Design review: a minibinder against a dinitrogenase cofactor biosynthesis domain

The site posed the problem of binding a largely polar surface, where glycine-rich backbone lay among lysine, arginine and histidine side chains and a few nonpolar patches. A binder covering such groups must make up for the water it displaces. The target was a bacterial dinitrogenase iron-molybdenum cofactor biosynthesis domain-containing protein, possibly a single domain of it.

Target sequence: MKIAITAHGEDRQATVDSRFGRADYFVLYDEEKDAWTALPNTQNLEAAHGAGIQAGQTLAKTGARVLITGHVGPKAFKVLQAEQIAMYSLGEMNGTAAEALAAFQSGKLTAIAVPNALDMKK

Starting binder, 70 residues: SKSPEEITKEAVLELIEELGRPPKPEEVAKRILEKYGDVLGLKDEEDALEFIYDDGIDIYEELVEEFENQ

Predicted structure:
């Protein structure tokens, strides 16, 4: 299973990024290979709008089954849901991608089961 | 031209003044759509919400927190 984490850099020590569409990188952990890779999100950083939709399509091509991020807009959520990608919230976490993975594996992250658009962290 | 953060900040601050409370994301989206929809290429409120989540979420959360801490 591949787990994607939005981050400001390309390795497991990079700080997590709460943004989904405008994140600098997806840091990917492959559980079967016990290996870390990274995918830059540079094309979505320059889009006028719809970055979350495009990032979702990009992520789907990686074969990721889990996404760890801070916020997912309603259109990005629909794309990720259609691709059967489970979404988990960083909450207020500001640590590393490796720490976010550990939190997910420990069951400490909250699932994003509905779009965050209606009531952002209230 | 204004940055996405400036656009979001303007909408949030206007709505705080009008409502006397932090606005909901949907209220901000409607305001951004009304004032900047054509310029930003936003067709409806869902597009404007997506804009906020992509580009405005950090400043939105900051302003709500500032209001609640006063």
């Amino acid at each position: 299973m591949k787990i994607a984490i939005t981050a400001h850099g390309e390795d497991r020590q990079a700080t997590v990024d709460s943004r989904f569409g405008r994140a600098d990188y997806f840091v990917l952990y492959d559980e079967e290979k016990d290996a870390w890779t990274a995918l830059p999100n540079t094309q979505n950083l320059e889009a006028a709008h719809g970055a979350g939709i495009q990032a979702g399509q990009t992520l789907a091509k990686t074969g990721a089954r889990v996404l760890i991020t801070g916020h997912v807009g309603p259109k990005a959520f629909k794309v990720l849901q259609a691709e059967q990608i489970a979404m988990y919230s960083l909450g207020e976490m500001n640590g590393t991608a490796a720490e976010a993975l550990a939190a997910f594996q420990s069951g400490k992250l909250t699932a994003i089961a509905v779009p965050n658009a209606l009531d952002m962290k209230k | 031209s204004k940055s996405p953060e400036e656009i979001t900040k303007e909408a949030v601050l206007e709505l705080i003044e009008e409502l006397g409370r932090p606005p909901k994301p949907e209220e901000v989206a409607k305001r951004i759509l009304e004032k900047y929809g054509d310029v930003l290429g936003l067709k409806d409120e869902e597009d404007a919400l997506e804009f906020i989540y992509d580009d405005g979420i950090d400043i939105y959360e900051e302003l709500v927190e500032e209001f609640e801490n006063q």

None of these binders was made or assayed, so all structures and outcomes are computed predictions.

The starting binder met the target mainly through its third helix. At each step, a script applied one or more swaps to the baseline, meaning the best design up to that point.

Step 1. Glu46Phe, Tyr53Glu and Asp54Glu together were expected to weaken the complex greatly. On the binder's third helix, Glu46 had formed a salt bridge with target Lys78, Tyr53 had lain against target His71 to Gly73, and Asp54 had hydrogen-bonded to the target backbone at Ala51 and Gly52. The variant could not be placed reliably and was dropped, with no single swap identifiable as the cause.

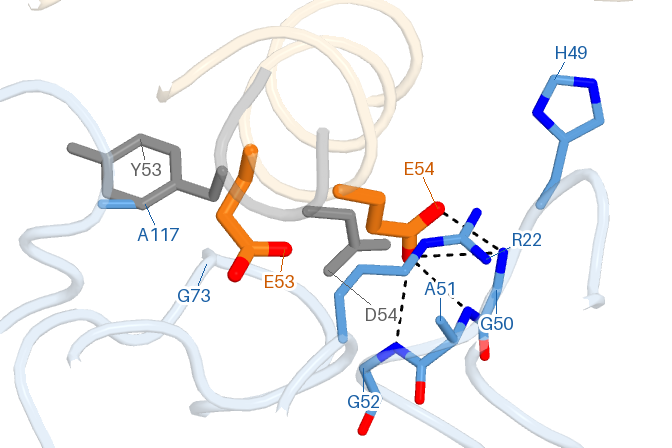
Tyr53Glu and Asp54Glu near target Arg22, Ala51, Gly52 and Gly73, with old side chains gray, new ones orange and target residues blue. Only one of the repeated predictions is pictured each time, with dashes for its possible hydrogen bonds; the discussion ignores those that don't recur across predictions.

Step 2. Tyr60Leu rendered the binder about as sticky toward the target as before in the prediction. The third-helix tyrosine had only grazed target Met120, and the smaller leucine found no lasting partner. There was apparently little to lose, and the baseline stood.

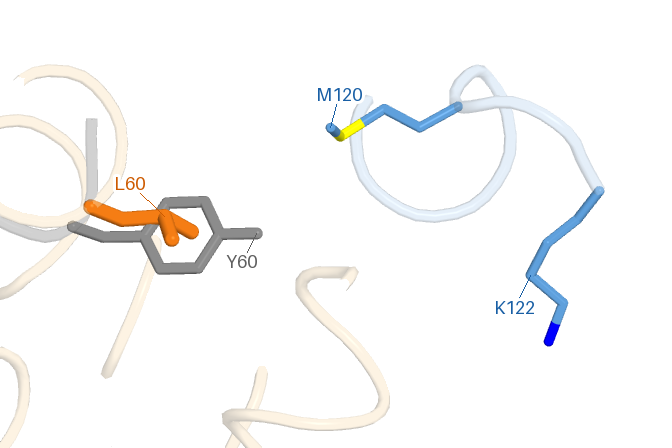
Tyr60Leu beside target Met120 and Lys122.

Step 3. After Glu50Tyr, the binder was predicted to bind far more loosely. Binder Glu50, on the third helix, had hydrogen-bonded to the backbone of target Lys75 and Ala76, at the start of a helix, where exposed amide groups typically welcome a negative charge. A bulky, neutral ring probably could not fill that role. No dependable binding geometry emerged, and the swap was discarded.

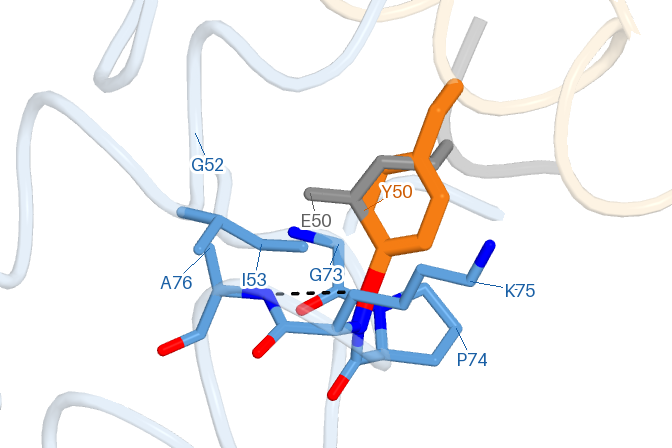
Glu50Tyr beside target Gly73, Pro74, Lys75 and Ala76.

Step 4. Three swaps were made: Glu26Asp, Asp55Pro and Asp58Pro. The computed outcome for binding was a steep decline, and none was kept. Binder Glu26, on the second helix, had touched target Leu118; binder Asp55 had paired with target Arg22; and binder Asp58 had skimmed target Ser18 and Arg19. The variant's placement was uncertain. Proline lacks the amide hydrogen that a helix relies on, so damage to the third helix was a plausible, though unisolated, cause.

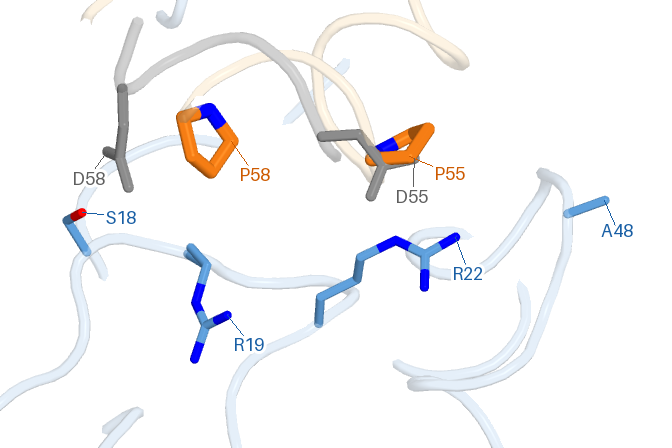
Asp55Pro and Asp58Pro near target Ser18, Arg19 and Arg22.

Step 5. The modelled outcome of Glu50Asp was a more stable complex. Aspartate preserved the hydrogen bonds to the backbone of target Lys75 and Ala76 and added contact with target Pro74. Target Lys75 also gained a salt bridge from binder Asp44 and packing from binder Asp47. Being one methylene shorter, the new acid may have drawn this part of the binder closer. The variant became the baseline.

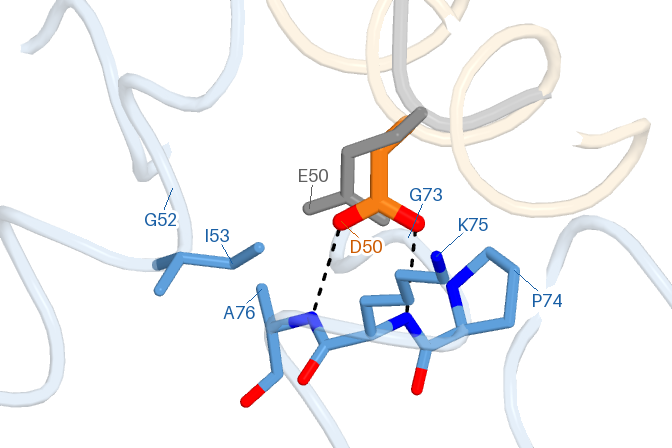
Glu50Asp beside target Gly73, Pro74, Lys75 and Ala76.

Step 6. Leu42Lys was expected to weaken the complex. In the loop before the binder's third helix, leucine had rested against target His49, whereas lysine only brushed that residue and its neighbor Gly50. The backbone of binder Gly41 also lost its hydrogen bond to the histidine, suggesting that nonpolar packing had helped position the loop. Leucine stayed.

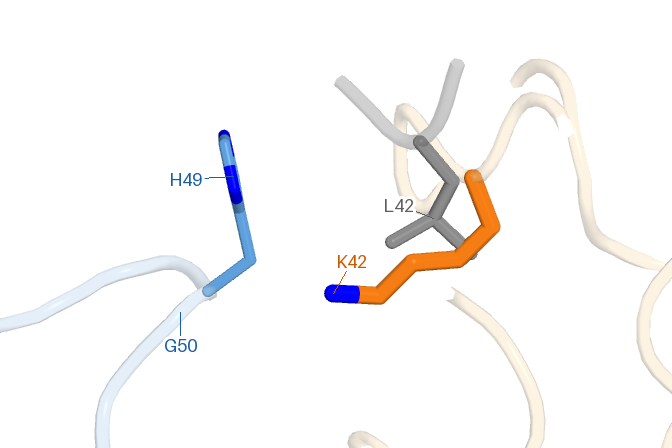
Leu42Lys beside target His49 and Gly50.

Step 7. Asp44Gly rendered the modelled binder less sticky toward the target. The loop aspartate had formed a salt bridge with target Lys75, and glycine offered no persistent contact in its place. Losing the charge pair was the simplest explanation, though a more flexible loop may have contributed. The baseline kept its aspartate.

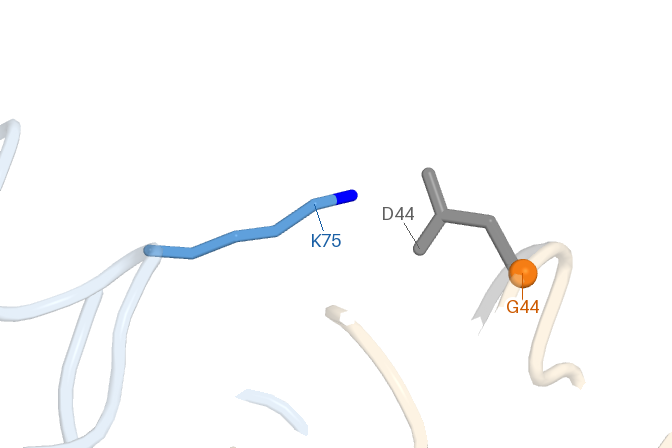
Asp44Gly beside target Lys75.

Step 8. After Asp55Glu, Glu61Val and Glu68Pro, all on the third helix, the binder was predicted to bind more loosely. Binder Glu55 maintained the salt bridge to target Arg22, position 61 traded a faint contact with target His71 for one with target Leu118, and position 68 remained unengaged. Binder Tyr60 even gained packing against that leucine. These contacts did not explain the decline, and the set was dropped.

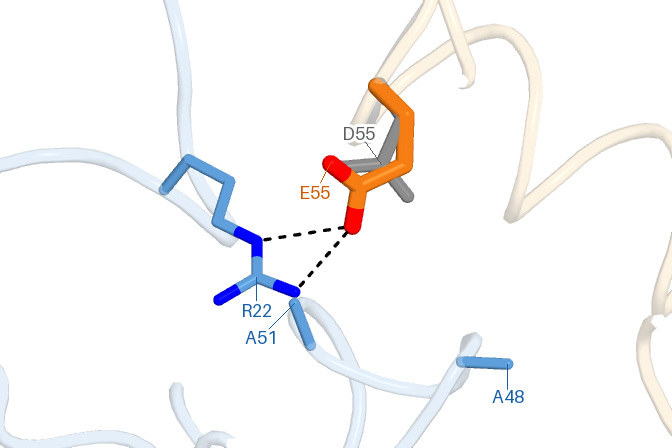
Asp55Glu near target Arg22, Ala48 and Ala51.

Step 9. One swap was made, Glu68Trp, and the computed outcome for binding was essentially no change. Near the end of the binder's third helix, neither side chain held a stable contact with the target, so the large ring apparently had nothing to bury itself against. It was not carried forward.

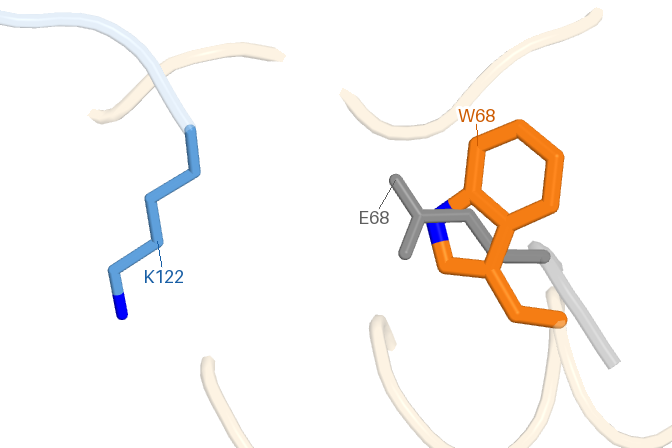
Glu68Trp with target Lys122.

Step 10. The predicted outcome of Leu40Met, Leu42Phe and Asp54Ala was a much less stable complex. Binder positions 40 and 42 kept their respective backbone hydrogen bond and packing with target His49. Alanine, however, gave up the hydrogen bonds to the backbone of target Ala51 and Gly52, and binder Asp50 lost contact with target Pro74. The missing carboxylate was the leading suspect, although that swap was not tried alone. All three were discarded.

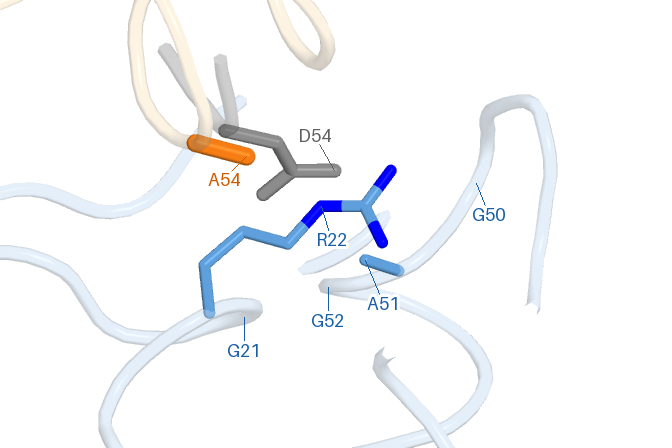
Asp54Ala near target Arg22, Gly50, Ala51 and Gly52.

Step 11. Glu46Leu was expected to leave the strength of the complex about unchanged. Leucine lost the salt bridge to target Lys78 but still lay against target Pro74 and Lys75, and binder Tyr53 gained contact with that proline. Either the bridge was worth little or nonpolar packing compensated for it. The baseline retained glutamate.

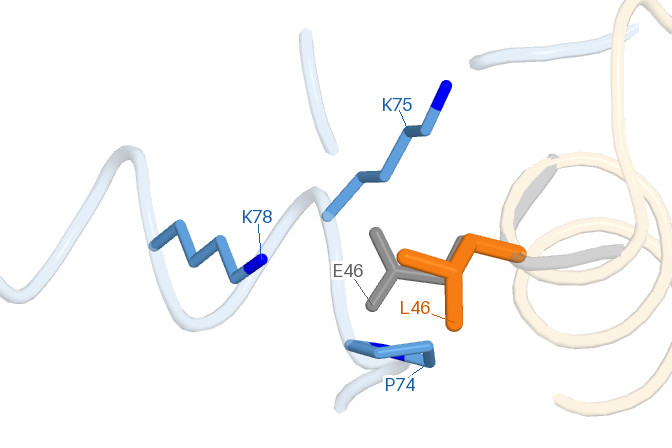
Glu46Leu beside target Pro74, Lys75 and Lys78.

Step 12. Ile57Val rendered the binder stickier toward the target in the prediction. This third-helix position kept its contact with target His71 and, despite losing a carbon, also met target Leu118. Binder Tyr60 settled against the same leucine, and binder Tyr53 gained a hydrogen bond to the backbone of target Asn116. The smaller side chain may have let the surfaces fit more closely. Valine joined Asp50 in the baseline.

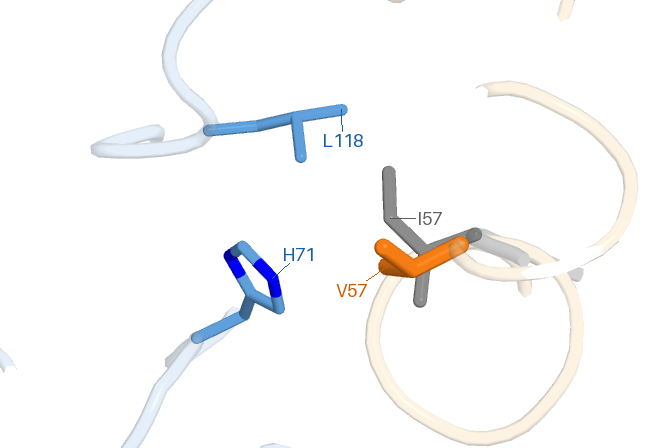
Ile57Val beside target His71 and Leu118.

Step 13. After Leu40His, Asp44Ala and Glu65Gln, the binder was expected to bind far more loosely. Binder Leu40, on the second helix, had bonded through its backbone to target His49, while binder Asp44 and Glu65 had paired with target Lys75 and Lys121, respectively. The variant had no trustworthy placement and was dropped. Removing the charge at position 44 probably hurt, as in step 7, but the shares of the three swaps could not be separated.

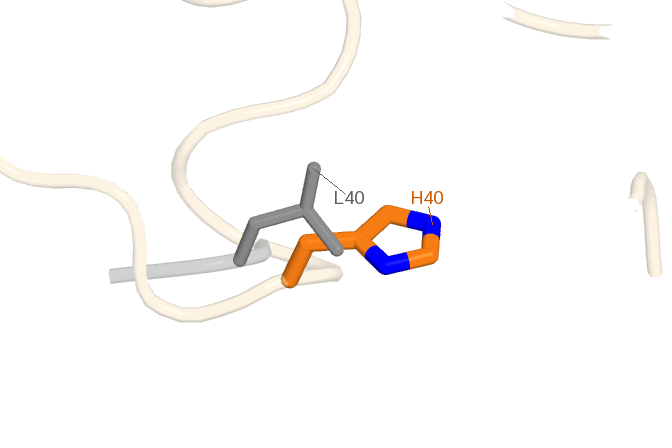
Leu40His, with no target residue near enough to be drawn.

Step 14. The binder received Asp58Glu, and the computed outcome for binding was little or no change. Neither acid engaged the target consistently from this third-helix position. Binder Tyr53 lost its contacts with target Asn116, and binder Val57 its contact with target Leu118, which suggested that these were not essential to the gain in step 12. The baseline stood.

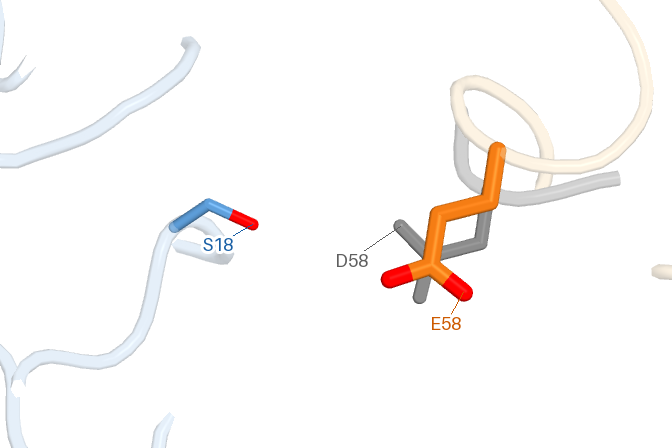
Asp58Glu near target Ser18.

Step 15. The modelled outcome of Asp54Glu was a less stable complex. Glutamate still hydrogen-bonded to the backbone of target Ala51 and Gly52, and it added a bond to target Gly50 and a salt bridge to target Arg22. The richer contacts thus failed to account for the result. The longer, more flexible side chain may have cost more to hold in place. Aspartate stayed.

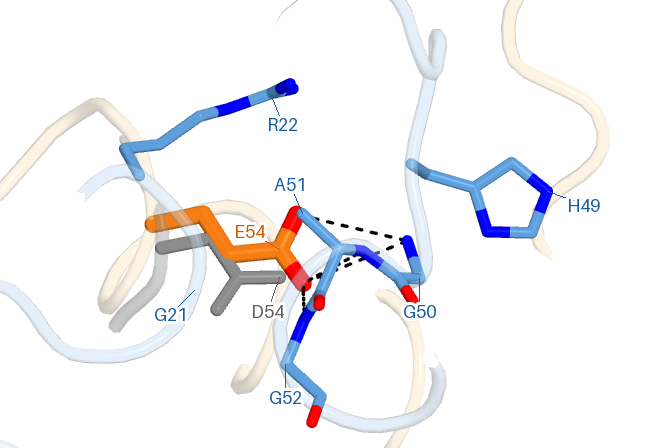
Asp54Glu near target Arg22, Gly50, Ala51 and Gly52.

Step 16. Glu46Lys was expected to weaken the complex severely. The binder's glutamate had sat against target Pro74 and Lys75 and paired with target Lys78, whereas the lysine variant yielded no convincing bound arrangement. Since neutral leucine had been tolerated here, repulsion from the target's lysines was a likelier cause than loss of the salt bridge. The swap was rejected.

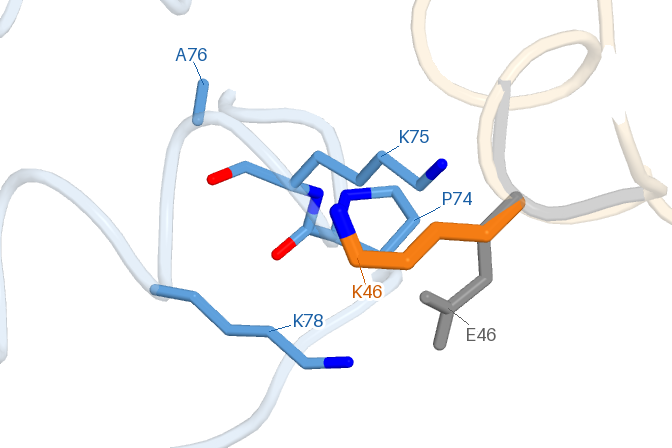
Glu46Lys, laid onto the earlier design's pose, beside target Pro74, Lys75 and Lys78.

Step 17. Asp47Glu, Asp50Thr and Glu61Val rendered the modelled binder much less sticky. Binder Asp47 had paired with target Lys75, binder Asp50 had bonded to the backbone of that lysine and target Ala76, and binder Glu61 had only skirted target His71 and Leu118. The variant could not be positioned with confidence and was dropped. Loss of the acid at position 50 would fit step 3, but the accompanying swaps left the cause open.

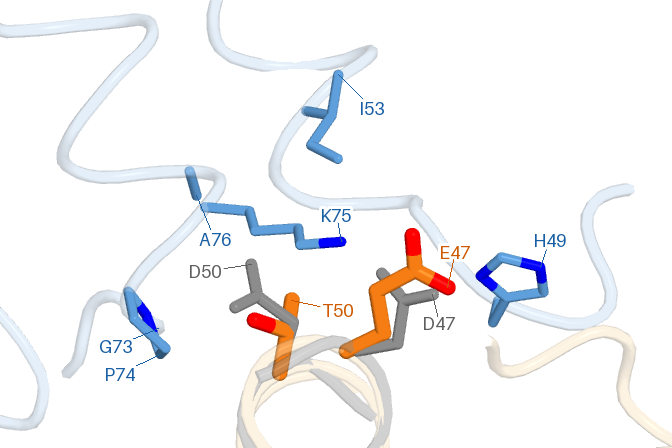
Asp50Thr and Asp47Glu, laid onto the earlier design's pose, near target His49, Pro74, Lys75 and Ala76.

Step 18. After Tyr53Ala, Asp58Glu and Glu61Gln, the binder was predicted to bind tighter. The tyrosine had spanned target His71 to Gly73 and Asn116 to Leu118, hydrogen-bonding to the latter stretch's backbone, whereas alanine touched only target Ala117. Binder Glu58 had no regular partner, and binder Gln61 just grazed target His71 and Asp119. The contacts did not explain the gain. Relief of crowding was conceivable, but no one swap could be credited, and Asp58Glu alone had been neutral. All three entered the baseline.

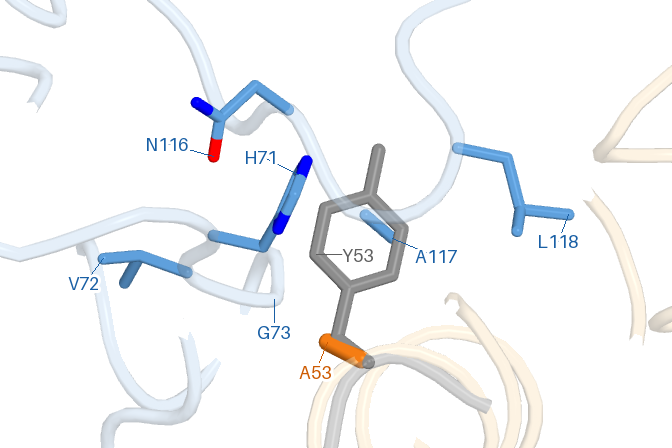
Tyr53Ala near target His71 to Gly73 and Asn116 to Leu118.

The best design overall came from step 18 and carried Glu50Asp, Tyr53Ala, Ile57Val, Asp58Glu and Glu61Gln. It was predicted to bind far better than the starting binder, and its interface was modelled with confidence.

Final sequence: SKSPEEITKEAVLELIEELGRPPKPEEVAKRILEKYGDVLGLKDEEDALDFIADDGVEIYQELVEEFENQ

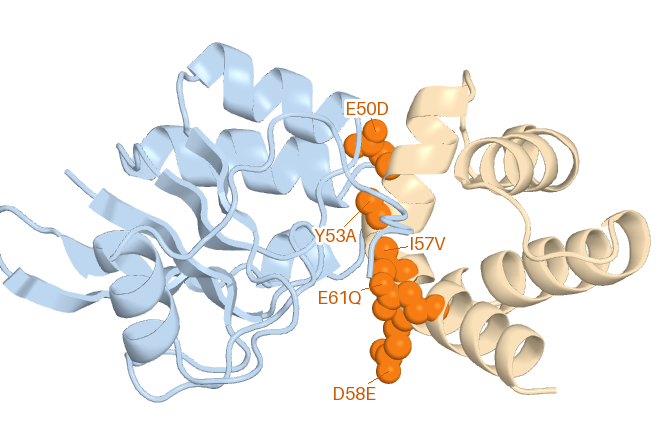
The whole final complex, with the target pale blue, the binder pale orange and side chains that differ from the start as orange spheres.

The predictions favored a binder that presented short acids to the target's backbone: Asp50 toward target Lys75 and Ala76, and Asp54 toward target Ala51 and Gly52. Aspartate outperformed glutamate at both positions, and every variant lacking either acid fared far worse, though usually alongside other swaps. Around them, binder Asp44 and Asp47 paired with target Lys75, and binder Asp55 with target Arg22. Of those three acids, only Asp44 had its value shown by a single swap. Binder position 46 accepted glutamate or leucine.

The favored nonpolar contacts were modest in size, with binder Leu42 against target His49 and binder Val57 against target His71. In the final model, binder Pro25, Ile52 and Tyr60 also gathered around target Leu118, and alanine sufficed at position 53. The predictions argued against lysine at binder positions 42 and 46, glycine at 44, tyrosine at 50 and, less certainly, proline within the third helix. They also cautioned against judging a swap by added contacts alone, since the fit of each side chain appeared to matter more than its reach.